The target is a bacterial inorganic pyrophosphatase, the enzyme that splits pyrophosphate into phosphate. The binder is a nanobody of 126 residues.

Target sequence: MQHAHDNIGEDFMKLDEISIGINAPTDVNVLIEIPLGGHSIKYEMDKNSGRLVVDRFISTSMFYPGNYGFIPHTLSDDGDPIDVIIYSADSILPGAVISARPIGVMKMEDDGGMDEKIIAVPSKHITNLYDSVKSYKDIPNAFLQKVEHFFKSYKDLDSGKWSKLDGWEGIDVAHKLIESAINRYTK

Starting nanobody: QVQLVESGGGLVQAGGSLRLSCAASGRTDSLYAMGWFRQAQGKEREFVATIRVSNDFTYYTNSVKGRFTISRDDATNTVYLQMNSLKPEDTAIYYCAASRSPRGSGRRFLEYVNYWGQGTQVTVSS

The two are predicted to dock like this:
């Protein structure tokens, strides 16, 4: 049924309706929760209203090194969706969905097990600025070091918590992680 | 909003079993996950188990794997924690928890909890 005068709440796409993307795992949608340079505020998408709400203030003084979010309709083996950091010069509004191309994965361990972060760039149909980026090795080392430092350090105020960097892996590992998470979500 | 009410706690001898229940009411259609935490006297609240509403994916802390089973009855919006082979170190207040976030149906559940129950005491005597 078509509604010419729907209120703004009815026009919002519900979280469950956001697709995984046009060609997973090589081109996926990422729901942005924390913009590049964001800190102190953790946003959360409300399932039923489709609205972004403030979840809490974060205790770290550090800011996020990239636009941070997750791939909808994925479930990693630790029970969370796949985390993604977008390498981009521009800050992306929390709640926005962007098509992205995975270029690598940062592998970490913490007291709860393995914790992987996909690194991606905006897809070609969004912008051609990242066409020369074929893998995580093609982006500045300073960015990689900033991402490493951020995720190693943002738990420092939490008693009894630890994290350790295991290193970086390429596109093939990133795709396998995404494919496994798609399968786990549906099964 | 969502309200969570736990029941089934009590005193049990080591090696015994208990089944905890958590009834959810209110806007339960907003929930992505439910689960259990516990807090022993003088300790921080500890994650125990979660279950995802959409597909019943379960995740457990290592110390309870093989002994505890989380399950859900969709018709009644009730989550259960079957606790077998109980040990004195399982003694704690057990809290039901629920989340509206697609994140945190696993090991990061604490970061995304929106609703807490009042807790139910489980005491395991040696």
């Amino acid at each position: 049924m078509q509604h010419a005068h729907d209120n703004i709440g009815e026009d919002f796409m519900k979280l469950d309706e956001i697709s995984i993307g046009i060609n997973a795992p090589t081109d996926v949608n990422v729901l942005i929760e924390i913009p590049l340079g964001g800190h102190s505020i953790k946003y959360e998408m409300d399932k039923n209203s489709g609205r972004l709400v403030v979840d809490r203030f974060i205790s770290t003084s550090m800011f996020y090194p990239g636009n941070y979010g997750f791939i909808p309709h994925t479930l990693s083996d630790d029970g969370d969706p796949i985390d993604v950091i977008i390498y981009s010069a521009d800050s992306i509004l929390p709640g926005a969905v962007i098509s992205a191309r995975p270029i690598g994965v940062m592998k970490m361990e913490d007291d709860g097990g393995m914790d992987e972060k996909i690194i991606a760039v905006p897809s070609k149909h969004i912008t051609n600025l990242y066409d020369s980026v074929k893998s995580y090795k093609d982006i500045p080392n300073a960015f990689l070091q900033k991402v490493e430092h951020f995720f190693k350090s943002y738990k420092d105020l939490d008693s009894g918590k630890w994290s350790k960097l295991d290193g970086w892996e390429g596109i093939d590992v990133a795709h396998k992680l995404i494919e496994s998470a798609i399968n786990r979500y549906t099964k | 909003q969502v309200q969570l009410v736990e029941s089934g706690g009590g005193l049990v001898q080591a090696g015994g079993s208990l089944r905890l229940s958590c009834a959810a009411s209110g806007r339960t259609d907003s929930l992505y996950a439910m689960g259990w935490f516990r807090q022993a006297q003088g300790k921080e609240r500890e994650f125990v188990a979660t279950i995802r509403v959409s597909n019943d994916f379960t995740y457990y802390t290592n110390s309870v794997k093989g002994r505890f089973t989380i399950s859900r009855d969709d018709a009644t919006n009730t989550v259960y924690l079957q606790m077998n082979s109980l040990k004195p170190e399982d003694t704690a207040i057990y809290y039901c928890a629920a989340s509206r976030s697609p994140r945190g149906s696993g090991r990061r559940f604490l970061e995304y909890v929106n609703y807490w129950g009042q807790g139910t005491q489980v005491t395991v005597s040696s």

The site spans strands, loops and neighboring helices of the target. It is rich in acidic residues, including E33, E44, D78, D80 and D83, with hydrophobic side chains such as L15, F70 and L75 nearby. Numbering runs sequentially along each chain and follows no antibody scheme.

Every structure and binding outcome here is computed, not measured. Each mutant is made from, and compared with, the best design so far, called the reference.

We begin with S30T in the binder's CDR1, where serine only grazes the target's K47 and N48. Does S30T compromise recognition of the target?

Result: No, predicted recognition is unaffected. Threonine grazes the same two residues, so its extra methyl group seems to have little to work with. The starting design remains the reference.

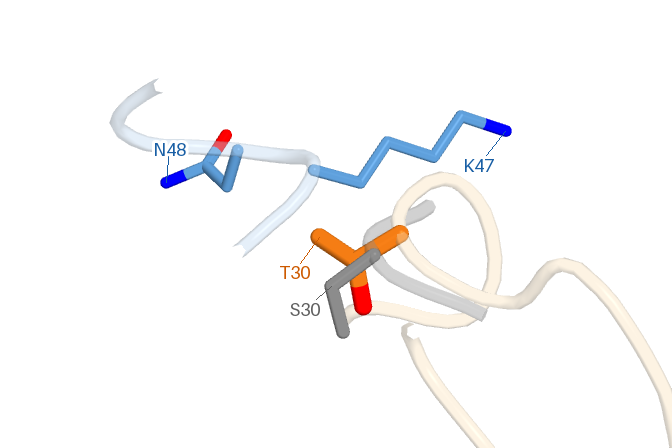
S30T beside the target's K47 and N48, with the old side chain gray, the new one orange and target residues blue, as in all close-ups. These views use one predicted model apiece and draw its polar contacts as dashes; some don't hold up in repeat predictions, and the text doesn't count them.

R52, in CDR2, rests against the target's L75. If the binder carried R52M, would its binding get stronger?

Result: No, predicted binding would stay about the same. Methionine makes no lasting contact with the target, which suggests that the arginine's packing contributes little. We keep R52.

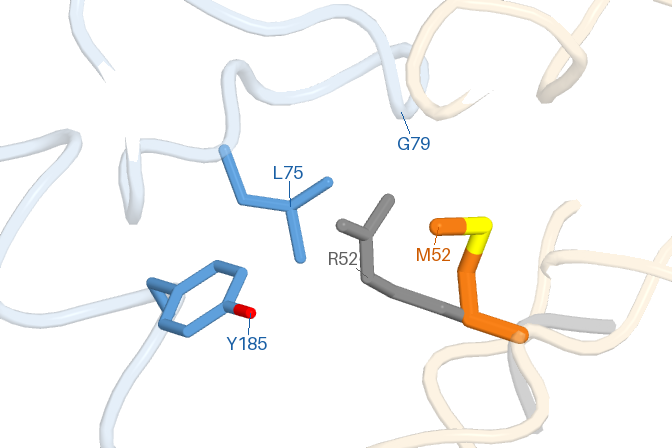
R52M with the target's L75, G79 and Y185.

In CDR3, S101 lies against the target's E44. Classify the effect of S101P on binding as increased, decreased or unchanged.

Result: Decreased sharply in the prediction, with no reliable placement of the binder. Proline restricts the backbone and removes its amide hydrogen, and directly before the binder's P102 it may distort the loop. Serine stays.

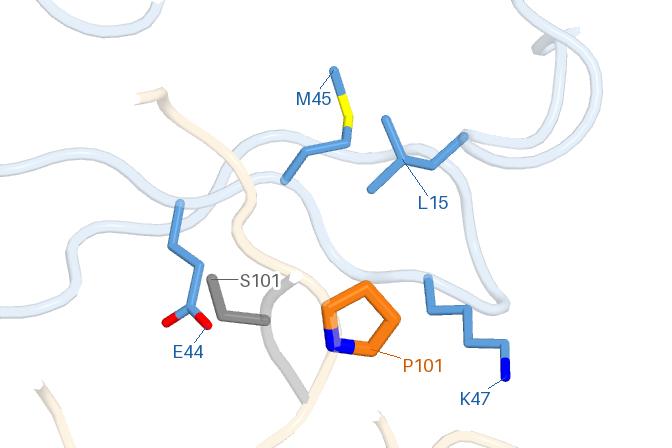
S101P laid onto the earlier design's pose, with the target's L15, E44, M45 and K47.

The next mutant combines R103G and E111S in CDR3. R103 forms salt bridges with the target's E33 and D83, packs against E33, F70 and P81, and hydrogen-bonds to the G69 backbone. E111 pairs with the target's K42, and its backbone bonds to the target's R56. Is this mutant predicted to bind more strongly?

Result: No, it appears to bind far more weakly, and its position is uncertain. Glycine can replace none of the arginine's side-chain contacts, a likely cause, although this mutant cannot separate the two mutations. Neither is kept.

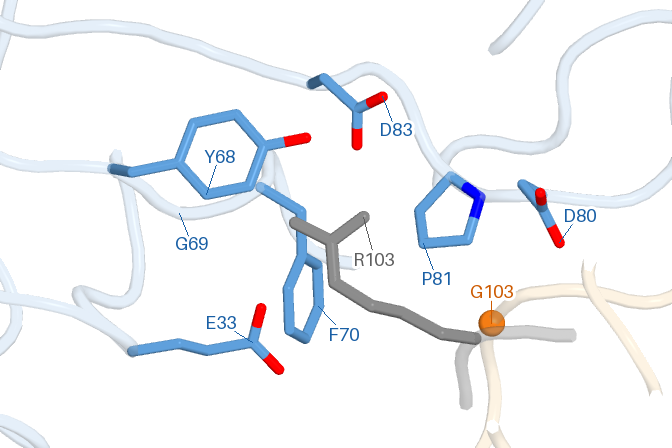
R103G laid onto the earlier design's pose, with the target's E33, G69, F70, P81 and D83.

Now consider R103K with R107F. R103 sits between the target's E33 and D83, while R107, also in CDR3, forms salt bridges with the target's D78, D110 and D115. True or false: this pair would cost the binder some of its binding.

Result: True, much of the predicted binding is lost, and no dependable complex emerges. Lysine keeps the charge but lacks arginine's flat, multiply hydrogen-bonding tip, and phenylalanine offers nothing to neutralize an acidic cluster. Either could be responsible, and both are dropped.

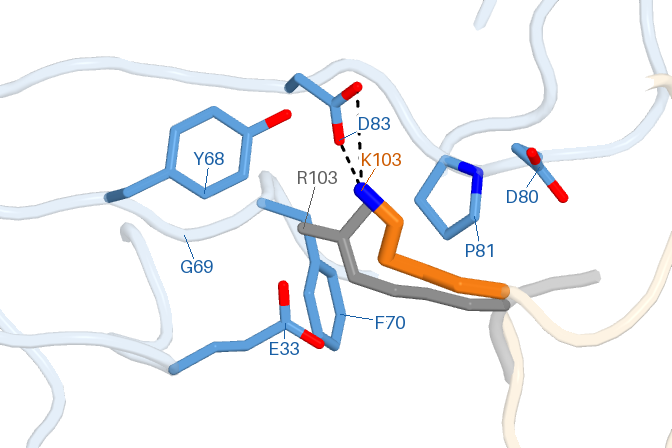
R103K with the target's E33, G69, F70, P81 and D83.

The binder's D56, in CDR2, has no stable target contact, and its N114, in CDR3, just brushes the target's E44 and D55. Would D56E with N114K be a step backward?

Result: No, a predicted step forward, and this mutant becomes the reference. K114 forms salt bridges with both acidic residues, while E56 still makes no stable contact. The added positive charge is the more visible explanation, but neither mutation is tested alone.

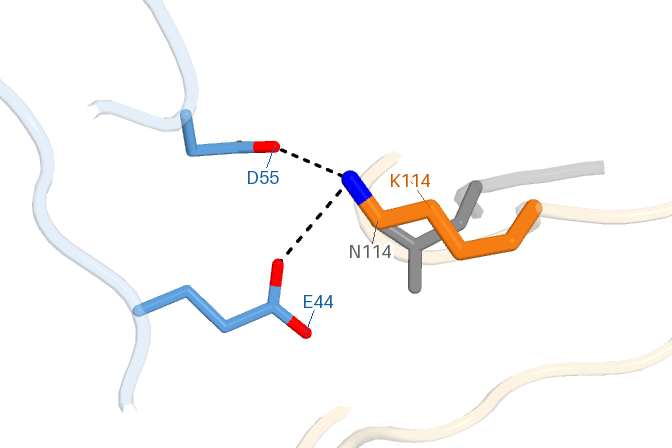
N114K with the target's E44 and D55.

The binder's N55, in CDR2, hydrogen-bonds to the backbone of the target's Y185. Does N55G compromise recognition?

Result: No, predicted recognition improves, and G55 joins the reference. The hydrogen bond is gone, and glycine only skims the target's K187, so contacts do not explain the gain. Perhaps the loop benefits from glycine's backbone freedom or lack of bulk.

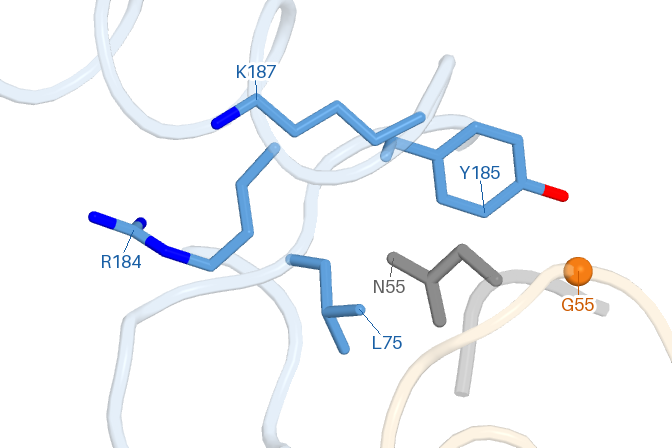
N55G with the target's L75, R184, Y185 and K187.

That glycine lies just within reach of the target's K187. If the binder carried G55D, would its binding get stronger?

Result: No, it is predicted to weaken greatly, with no trustworthy binding orientation. A nearby lysine does not guarantee a useful salt bridge. Like asparagine, aspartate may crowd or constrain the loop, and it also brings negative charge toward an acidic site. Glycine stays.

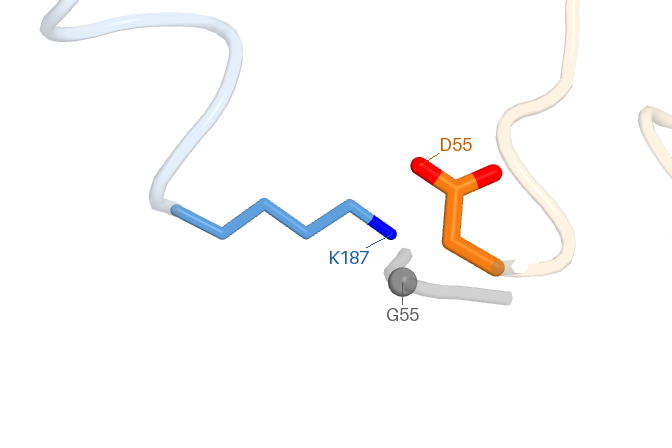
G55D with the target's K187.

D29, in CDR1, lightly touches the target's K47 and N48, and R100, in CDR3, forms a salt bridge with the target's E44. Classify the effect of D29S with R100E as increased, decreased or unchanged.

Result: Essentially unchanged in the prediction, so the reference stands. S29 touches the same residues. E100 gives up the salt bridge and sits near the target's like-charged D46, but the binder's S101 gains a hydrogen bond to E44 and its E111 pairs with the target's K161. These shifts may offset the losses.

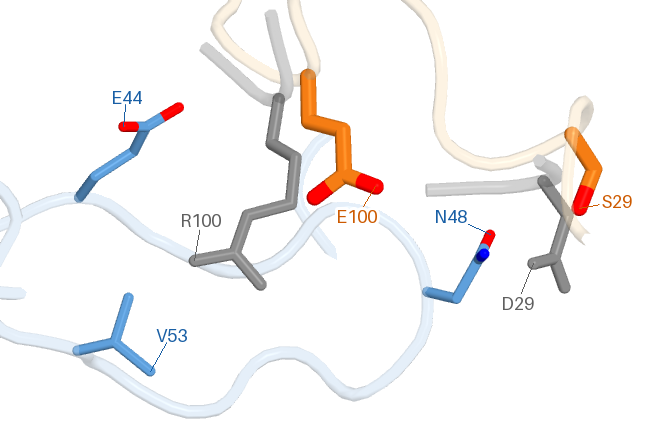
D29S and R100E with the target's E44, N48 and V53.

In the current reference, the backbone of S101 hydrogen-bonds to the target's E44. Is the S101E mutant predicted to bind more strongly?

Result: No, it appears to bind more weakly and is set aside. E101 holds no target contact, and the binder's L31 and Y32 lose contacts with the target's K47, L15 and D16. Glutamate may be repelled by E44. Taken with proline, it suggests that this position suits a small, neutral, unconstrained residue.

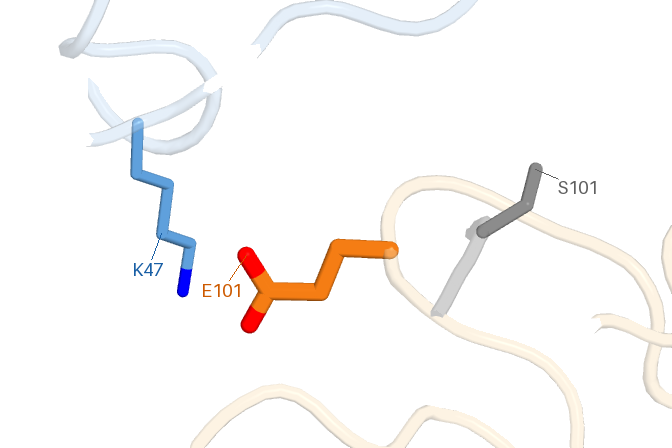
S101E near the target's K47, with the old binder laid onto the new pose.

The binder's E111 now meets the target only through a backbone hydrogen bond to R56. True or false: E111T would cost the binder some of its binding.

Result: False; predicted binding is retained, and the reference is unchanged. Threonine makes the same bond, as we might expect of a contact that does not use the side chain.

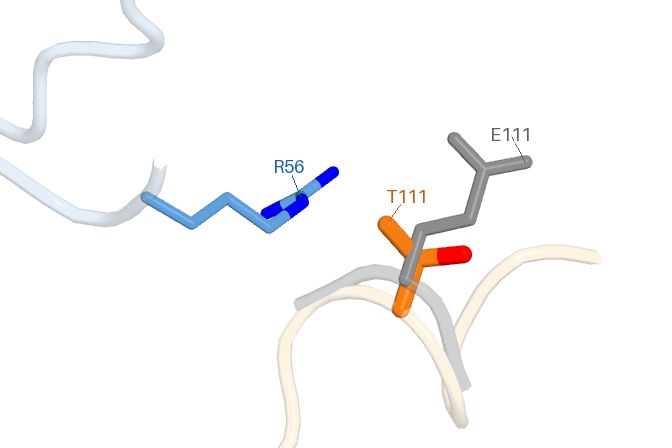
E111T with the target's R56.

R103 still pairs with the target's E33 and D83, and Y112, in CDR3, packs against and hydrogen-bonds to the target's K42. Would R103N with Y112F be a step backward?

Result: Yes, predicted binding worsens greatly, and the binder cannot be placed with confidence. Asparagine is short and neutral, and phenylalanine lacks tyrosine's hydroxyl. Either loss may matter, and neither mutation is kept.

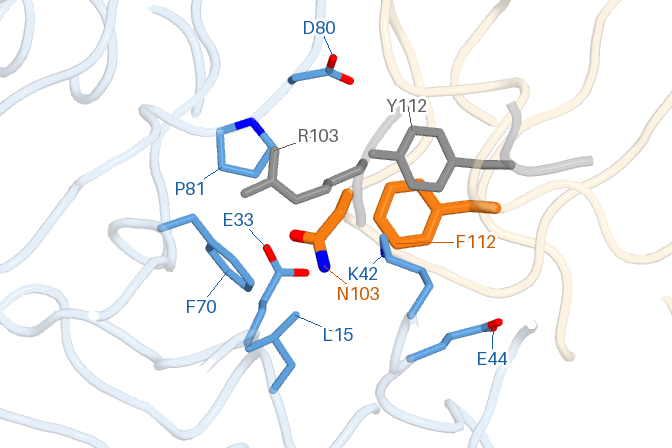
R103N and Y112F with the target's E33, K42, F70 and P81.

G104, in CDR3, makes a backbone hydrogen bond to the target's D80. Does G104A compromise recognition?

Result: Yes, predicted recognition is severely compromised, leaving no convincing complex. Only a methyl group has been added, so the loop probably needs either the empty space or a backbone shape that glycine adopts easily. We keep G104.

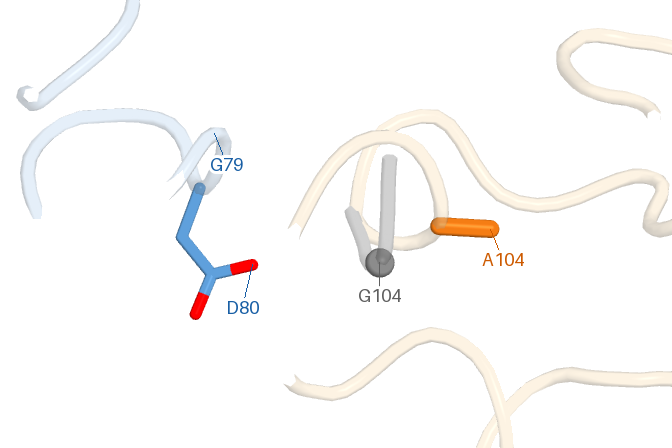
G104A with the target's G79 and D80.

Stay with that glycine and its bond to the target's D80. If the binder carried G104D, would its binding get stronger?

Result: No, it is predicted to weaken drastically, again without a settled position. Aspartate presumably meets the same obstacle as alanine and adds a negative charge beside D80. Glycine remains.

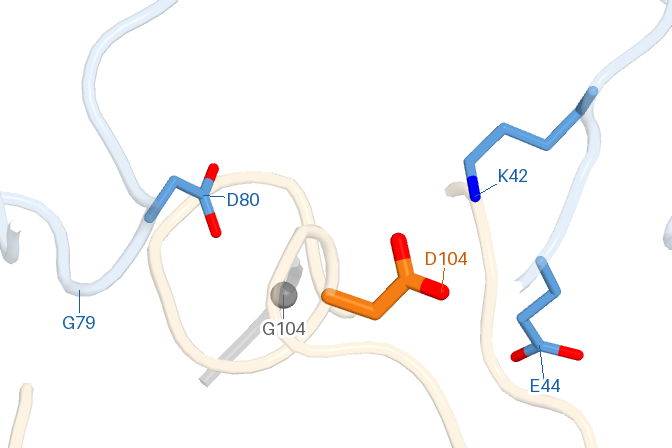
G104D with the target's K42, E44, G79 and D80.

Now R103 changes alone, the residue that bridges the target's E33 and D83 and lies against F70 and P81. Classify the effect of R103Q as increased, decreased or unchanged.

Result: Decreased, by a large predicted margin, so arginine stays. Glutamine still packs against F70 and P81 and hydrogen-bonds to E33, but both salt bridges vanish, as does the bond from the binder's G104 to D80. Packing and polarity are apparently not enough here. The need for a long, positive side chain fits all the substitutions at this position, though lysine is never tested alone.

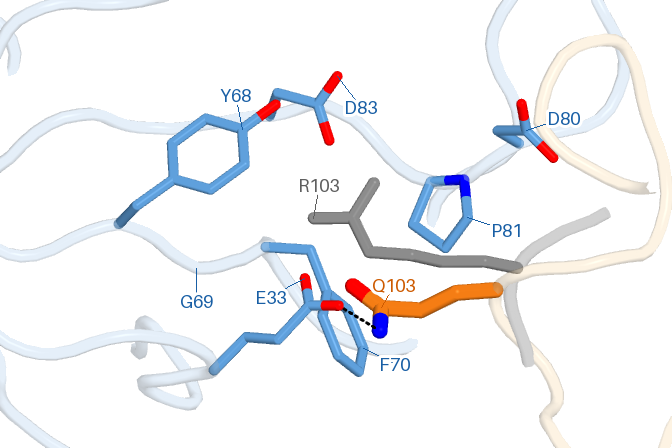
R103Q with the target's E33, F70, P81 and D83.

R100 pairs with the target's E44, and P102, also in CDR3, sits against the target's L15 and F70. Is the mutant with R100Q and P102S predicted to bind more strongly?

Result: No, it appears to bind far more weakly and is discarded. Q100 only brushes the target's D46 and K47, S102 keeps L15 but loses F70, and several CDR1 contacts disappear. Since an earlier mutant tolerates losing R100, suspicion falls on the polar serine in a hydrophobic patch, but the pair cannot prove it.

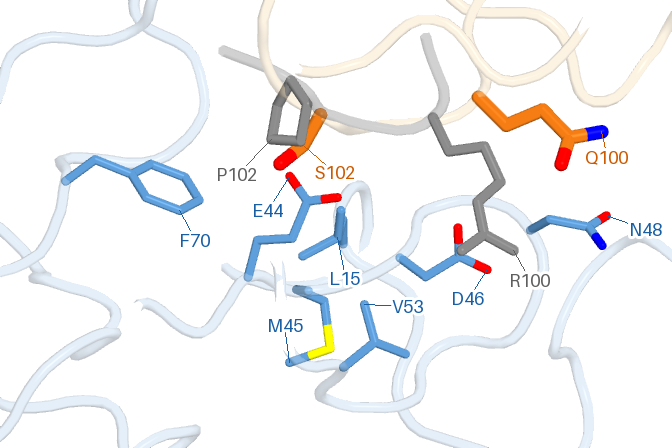
R100Q and P102S with the target's L15, E44, D46 and F70.

Take the same proline, against the target's L15 and F70. True or false: P102I would cost the binder some of its binding.

Result: False; predicted binding is retained, and the reference stands. Isoleucine touches both residues and also reaches the target's P81, while the binder's Y32 and Y59 lose some contacts. Hydrophobic packing seems to matter more here than the proline ring itself.

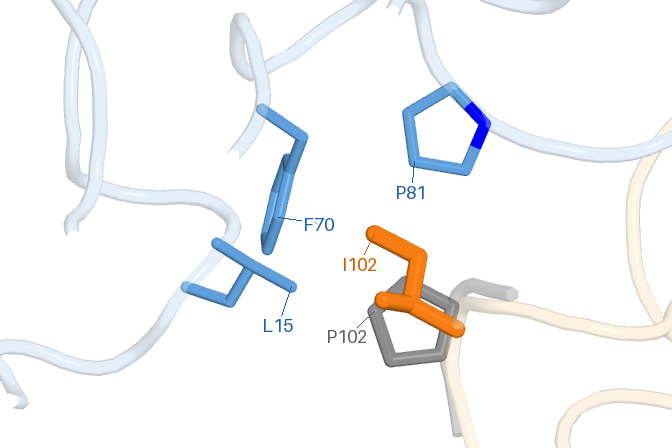
P102I with the target's L15, F70 and P81.

S99, near the start of CDR3, has no persistent contact with the target. Would S99N be a step backward?

Result: No, a predicted step forward, and the mutant becomes the reference. Asparagine makes no persistent contact either, so the contacts leave the gain unexplained. It may help support the loop's shape.

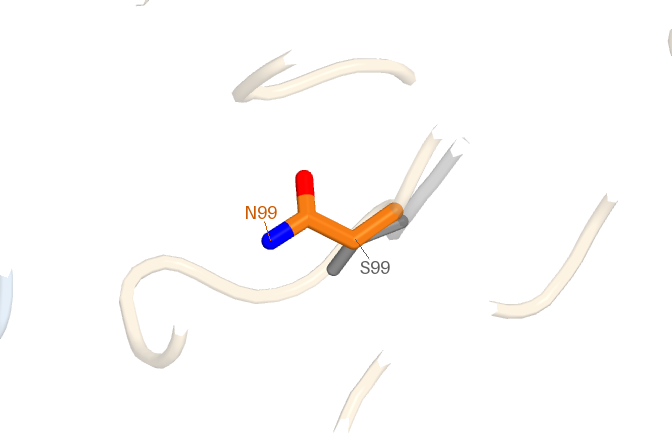
S99N, with no target residue close enough to be drawn.

This last reference is the best design overall. It carries N55G, D56E, S99N and N114K, and is predicted to bind far better than the start, with a confidently modelled interface.

Final nanobody: QVQLVESGGGLVQAGGSLRLSCAASGRTDSLYAMGWFRQAQGKEREFVATIRVSGEFTYYTNSVKGRFTISRDDATNTVYLQMNSLKPEDTAIYYCAANRSPRGSGRRFLEYVKYWGQGTQVTVSS

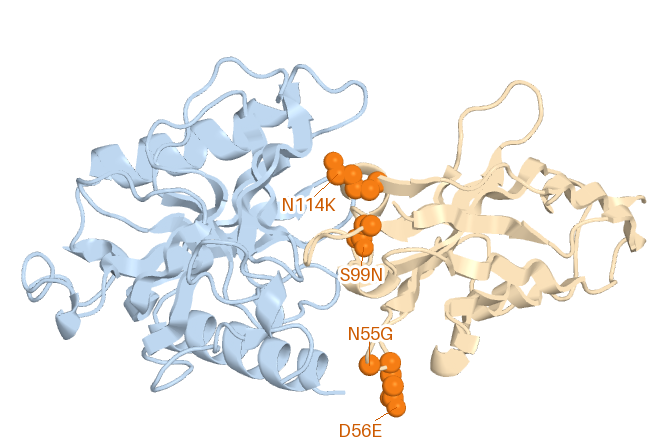
The whole final complex, with the target pale blue, the binder pale orange and side chains that differ from the start shown as orange spheres.

So what does this target want? The predictions favor a CDR3 that brings positive charge to its acidic surface. The clearest case is the binder's R103, reaching the target's E33 and D83. The binder's R107 and R108 pair with the target's D78, D80, D110 and D115, and its K114 with the target's D55, although their individual contributions are untested. Around R103, the predictions favor serine at 101, a hydrophobic proline or isoleucine at 102 against the target's L15 and F70, and glycine at 104.

Outside that stretch, glycine is favored at binder position 55, along with asparagine at 99. The binder's Y32, F57 and Y112 supply aromatic packing in the final model, while its positions 30, 52 and 111 tolerate the substitutions tried. The changes to avoid, on these predictions, are removing the charge at 103, adding a side chain at 104, placing proline or glutamate at 101, and placing aspartate at 55.